The target is a ParE-like toxin domain-containing protein from Verrucomicrobiota, possibly a single domain of it.

Target sequence: MTIPSSGTQEFWQLYRALPLPVRMLARKNYALWSANAFHPSLHFKSIGKPNWSVRVGDHYRAVGKFTGDSFLWQWIGTHEDYNKRF

Starting minibinder: SLLKIIREIKKIQAKIKKSVFAKIDKYKEAKKGNLSSKEKYLVNKIKDSLYMTQDSLDIIEEAIKKQ

Folding the sequences together gives this model.
Amino acid sequence: MTIPSSGTQEFWQLYRALPLPVRMLARKNYALWSANAFHPSLHFKSIGKPNWSVRVGDHYRAVGKFTGDSFLWQWIGTHEDYNKRF
Amino acid sequence: SLLKIIREIKKIQAKIKKSVFAKIDKYKEAKKGNLSSKEKYLVNKIKDSLYMTQDSLDIIEEAIKKQ
């Protein structure tokens, strides 16, 4: 199932601050999410309204929300910062 | 050298991104912020493509450095 998506300015600012290997993994995971958002390795799940999260390796997470029929990526960062914010 | 070429391409991409963002801002100003949901999505997709291109060039530069 394919879900249209886009990112916010804040998402991209956070993304660019990540180490290059993490950005490469995020791109791989985004390709997987685009092909099948519910692929088991992604752990795409609701984490409390309106937020949904995916894993980016063991140590990173990305968060977004549905906006009508599309998904809006809003945040990416370390698992530690994720636990503090979400 | 390939490294010199990729670095020049990154400079060109940065200029394009800056110009496109400025044009989007003028469009939003002309519409007084009254963009439809479809317009907002498409504007975000344009911005996404510019960020992804920049990211791809970073990846290519790193690969050239490791040769």

All structures and binding changes described here are computational predictions rather than experimental observations.

Trial 1 makes the change F21->L in the binder's first helix, where the phenylalanine has no consistent contact with the target. The variant ranks lower than the starting design, which remains the current lead. Leucine does not engage the target either, so the contacts do not explain the loss.

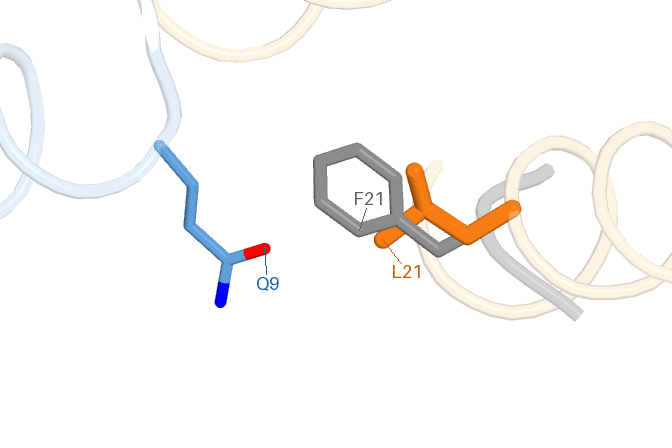
F21->L is shown near target Q9, with the old side chain in gray, the new one in orange and the target residue in blue. Each close-up shows one of several predicted models, with close polar atoms joined by dashes; the text counts only contacts that most of the models share.

Trial 2 tests D55->E in the binder's second helix. The aspartate rests against target Y15, hydrogen-bonds to it, and forms salt bridges with target R23 and R27. Predicted binding is reduced, and D55 stays. Glutamate still touches Y15 and pairs with target R16 and R23, but the Y15 hydrogen bond and R27 bridge are gone, and binder Y51 loses contact with R16. The extra methylene probably carries the charge past its best position.

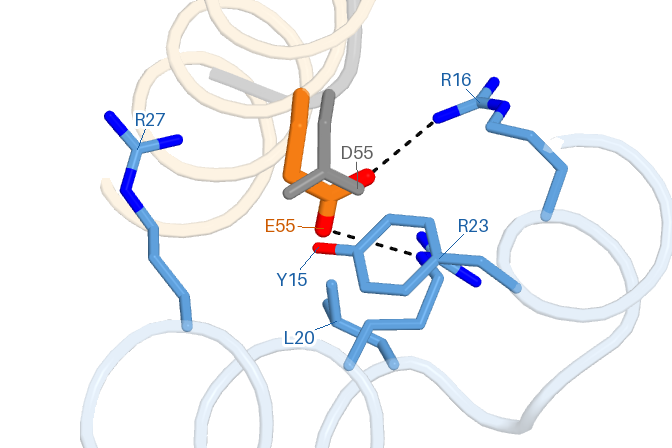
D55->E is shown with target Y15, R16, L20, R23 and R27.

In trial 3, K47->I replaces a second-helix lysine that has no stable target contact. The design ranks far lower and is discarded. Isoleucine makes no lasting contact itself, but binder Y41 loses target S6 and S70, and binder N44 loses its hydrogen bond to S6, while binder D55 gains contacts with the target's arginines. The bulky, β-branched side chain may disturb how this stretch of helix sits on the target.

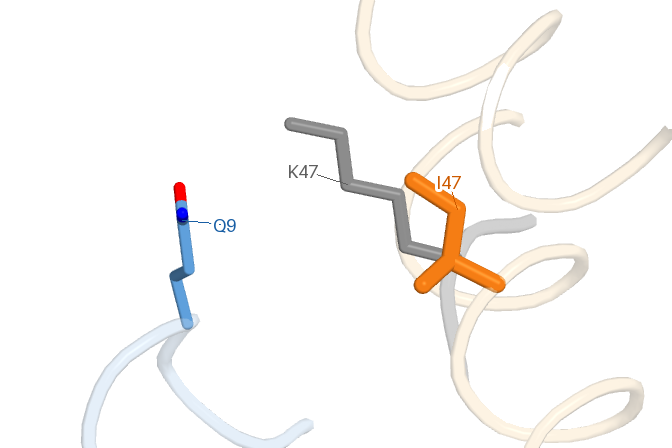
K47->I is shown beside target Q9.

Trial 4 introduces I59->K further along the second helix, where isoleucine lies against target M24. By the model, this design is much less likely to bind, so I59 is retained. No reliable bound arrangement emerges from which to read new contacts. A charged side chain is plausibly a poor partner for the nonpolar methionine.

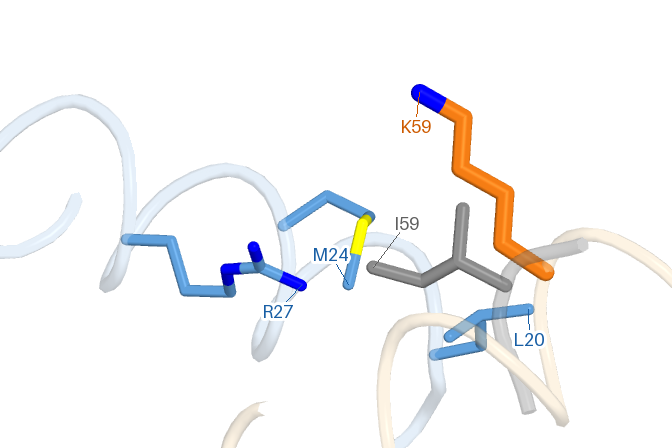
I59->K is shown with target L20, M24 and R27.

Trial 5, Y41->V, alters a second-helix tyrosine that covers target loop residue P4 and strand residues S5, S6 and S70. The change is predicted to weaken binding greatly and is dropped. The model cannot place the variant on the target with confidence. Valine is probably too short to span the surface that the ring covers.

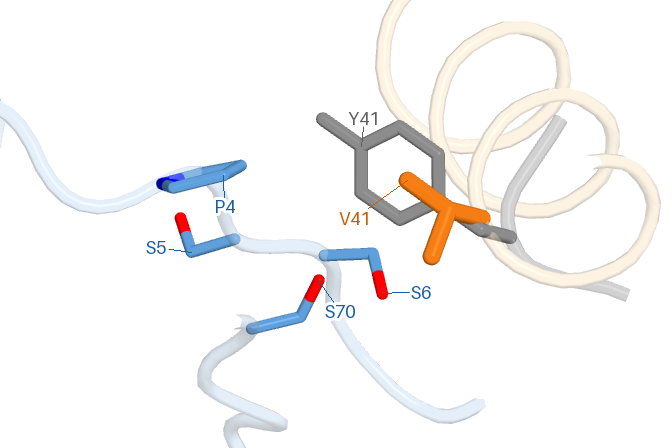
Y41->V is shown with target P4, S5, S6 and S70.

Trial 6 makes the change Y51->F in the middle of the second helix, where tyrosine leans on target W12 and R16. This is expected to reduce affinity, and Y51 stays. Phenylalanine keeps the contact with W12 but not with R16, suggesting that the hydroxyl helps the ring settle among polar neighbors.

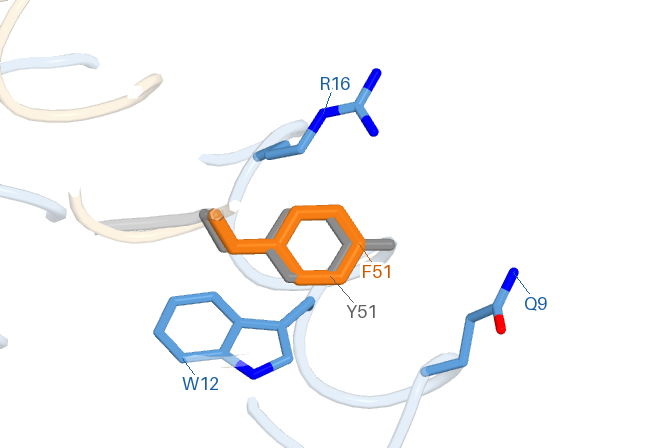
Y51->F is shown with target Q9, W12 and R16.

Trial 7 tests Y41->R, again replacing the ring that lies across target P4, S5, S6 and S70. Predicted binding is sharply reduced, leaving the current lead in place. The arginine's contacts are unknown because the modelled complex is too uncertain. Taken with the valine result, this suggests that the site needs a broad aromatic face, which length alone does not supply.

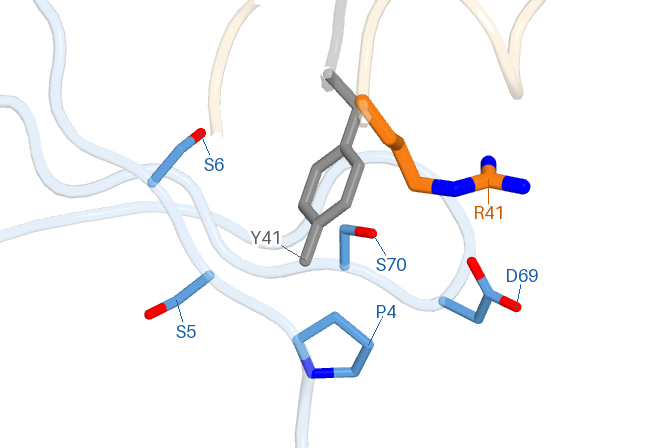
Y41->R is shown with target P4, S5, S6, D69 and S70.

In trial 8, Y51->M puts a flexible side chain in place of the tyrosine that contacts target W12 and R16. The variant ranks lower and is set aside. Methionine reaches both residues, so touching them is evidently not enough. Since phenylalanine also ranks lower, the position may favor the ring and hydroxyl together.

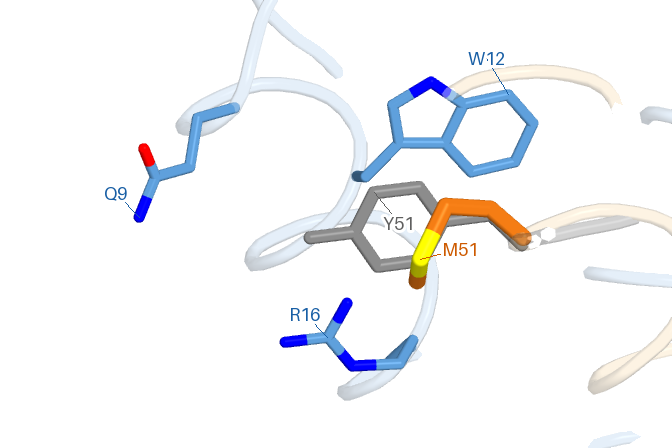
Y51->M is shown alongside target Q9, W12 and R16.

Trial 9 introduces Q54->E at a second-helix glutamine that only grazes target R16. Predicted binding is improved, and the variant becomes the current lead. Glutamate lies against R16 and forms a salt bridge with it. The gain likely comes from adding a complementary charge beside the arginine with almost no change in size.

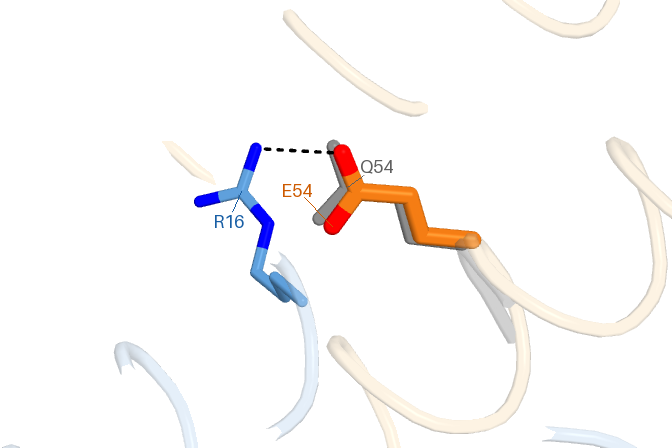
Q54->E is shown with target R16.

Trial 10, E54->K, reverses the charge of the residue now paired with target R16. The design ranks far below the current lead, so E54 is kept. Lysine finds no steady partner. Binder Y51 also loses a hydrogen bond it makes to target Q9 in the current lead, and binder D58 loses its bridge to target R23, although binder I59 gains contact with target L20. Repulsion from R16 is the likely cause, consistent with the ranking here of acidic above neutral above basic.

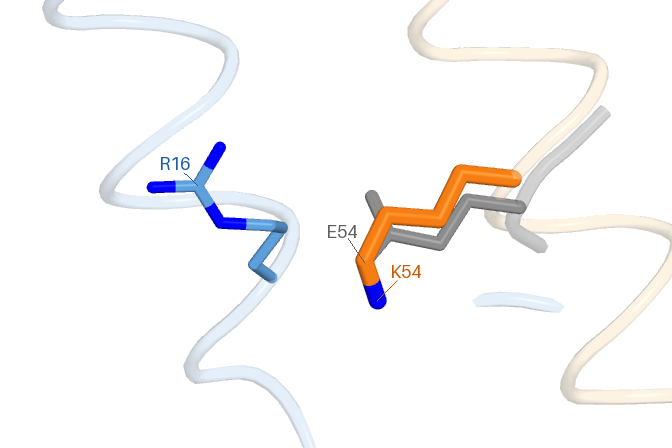
E54->K is shown beside target R16.

Trial 11 makes the change K47->G, removing a side chain that only brushes target Q9 in the current lead. The change is predicted to strengthen binding and is carried forward with E54. Glycine has just a marginal contact with target W12, so direct contacts do not explain the gain. Given the isoleucine result, less bulk here may let the helix sit more comfortably, despite glycine's usual cost to helix stability.

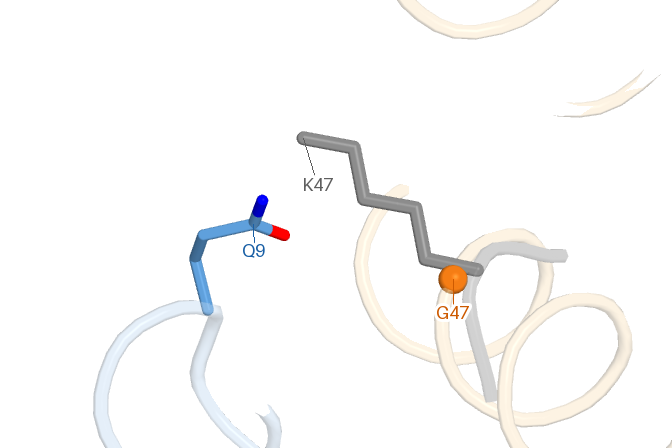
K47->G is shown near target Q9.

Trial 12 tests K17->L at a first-helix lysine with no persistent target contact. Predicted binding is essentially unchanged, and the change is not adopted. Leucine also stays clear of the target. Binder N44 gains contact with target G7, while binder E54 loses its packing against target R16, and binder D55 and D58 lose their bridges to that arginine. Position 17 probably lies too far from the interface to matter much.

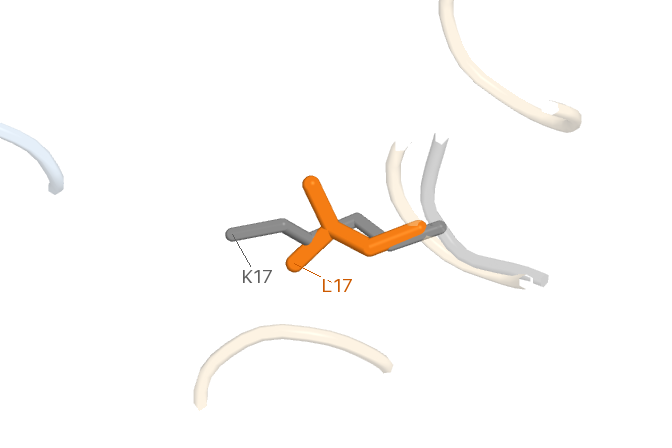
K17->L is shown with no target residue close enough to be drawn.

In trial 13, N44->R replaces a second-helix asparagine that touches and hydrogen-bonds to target S6. The variant ranks about level with the current lead, which keeps N44. Arginine preserves both interactions and also reaches target L72. The hydrogen bond may be what matters here, with the added reach contributing little.

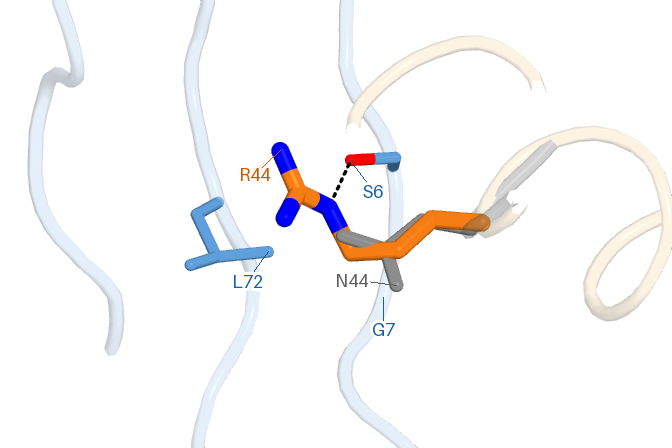
N44->R is shown with target S6, G7 and L72.

Trial 14, Y41->F, removes the hydroxyl from the ring over target P4, S5, S6 and S70. Expected affinity is about the same, and Y41 stays. Phenylalanine covers the same residues. Set against valine and arginine, this points to the aromatic ring as the useful feature and the hydroxyl as dispensable.

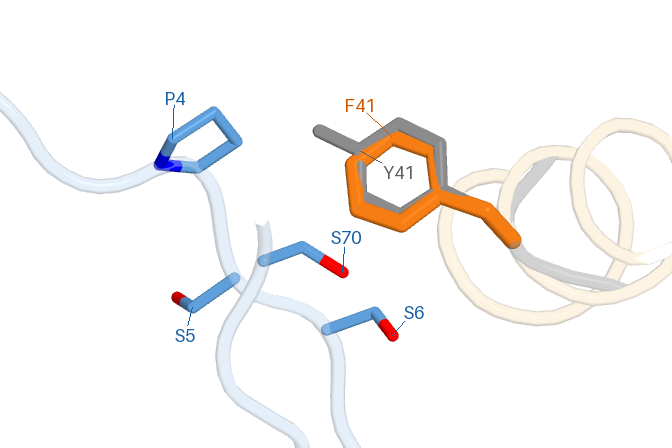
Y41->F is shown alongside target P4, S5, S6 and S70.

Trial 15 introduces D48->Y in the second helix. The aspartate sits against target S6 and W12 and hydrogen-bonds to W12 and the backbone of target G7. By the model, the variant is far less likely to bind, and it is rejected. Tyrosine retains only packing against W12. A large ring probably cannot substitute for a compact carboxylate that accepts hydrogen bonds from both indole and backbone NH groups.

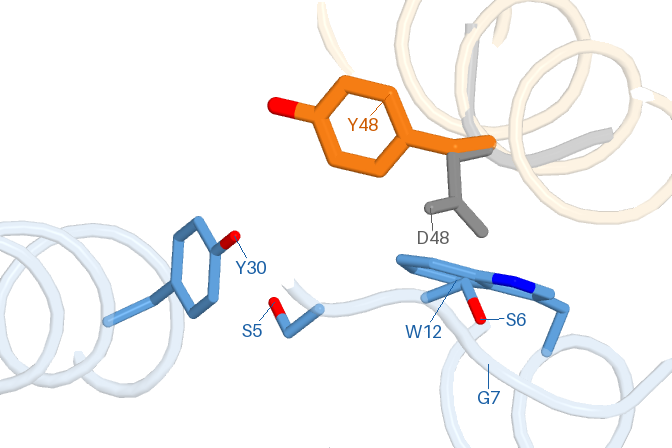
D48->Y is shown with target S5, S6, G7, W12 and Y30.

Trial 16 tests K45->V at a second-helix lysine that hydrogen-bonds to the backbone of target S5 and lies along target S6. Predicted binding is reduced, so K45 is retained. Valine only skims these serines, probably because it lacks both the reach and the hydrogen-bonding amine of lysine.

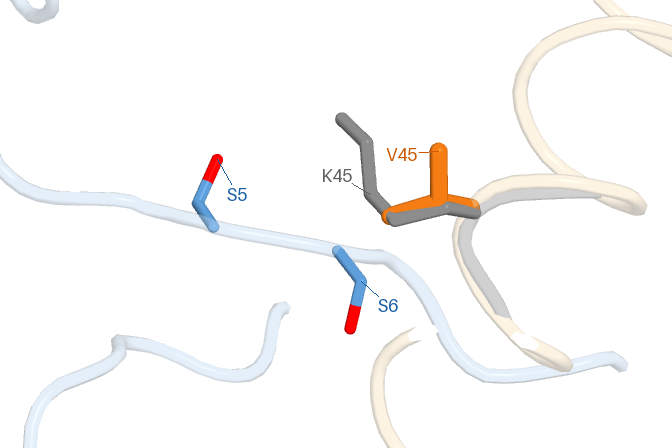
K45->V is shown with target S5 and S6.

The best design overall comes from trial 11 and combines Q54->E with K47->G. It ranks far higher than the starting design, and its interface is predicted with confidence.

Final minibinder: SLLKIIREIKKIQAKIKKSVFAKIDKYKEAKKGNLSSKEKYLVNKIGDSLYMTEDSLDIIEEAIKKQ

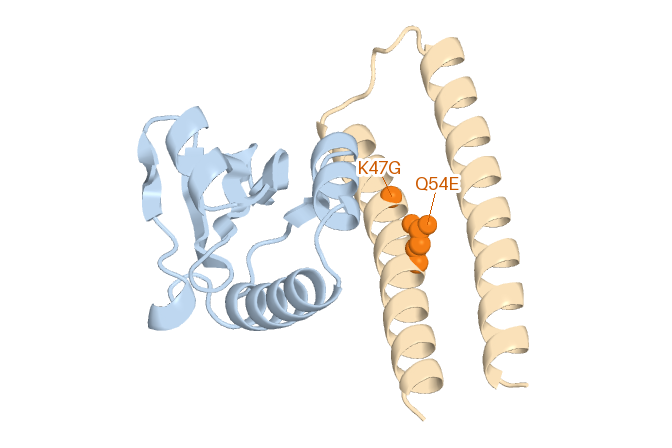
The whole final complex is shown with the target in pale blue, the binder in pale orange and the changes Q54->E and K47->G marked as orange spheres.

The predictions favor a binder whose second helix carries nearly all of the interface. Against the target surface formed by P4, S5, S6 and S70, they call for an aromatic ring at binder position 41, either tyrosine or phenylalanine. Binder position 44 accepts asparagine or arginine as a hydrogen-bond partner for target S6, and position 45 favors a long donor such as lysine that reaches the target backbone. Around target W12, the preferred binder residues are a compact acceptor, aspartate, at 48 and tyrosine at 51, with glycine the best of the residues tried at 47.

Further along, the predictions favor acidic binder residues facing target R16, R23 and R27, specifically glutamate at 54 and the shorter aspartate at 55, followed by a nonpolar side chain at 59 against target M24. Binder M52, S56, D58 and E62 also contact the target, but their preferences are untested. In the first helix, binder F21 touches target Q9 in the final complex and is preferred to leucine.

By the model, the changes most worth avoiding are positive charge at binder position 54 or 59, loss of the ring at 41, isoleucine at 47 and a bulky aromatic at 48. Even conservative changes, such as lengthening D55 or removing the Y51 hydroxyl, are predicted to weaken binding.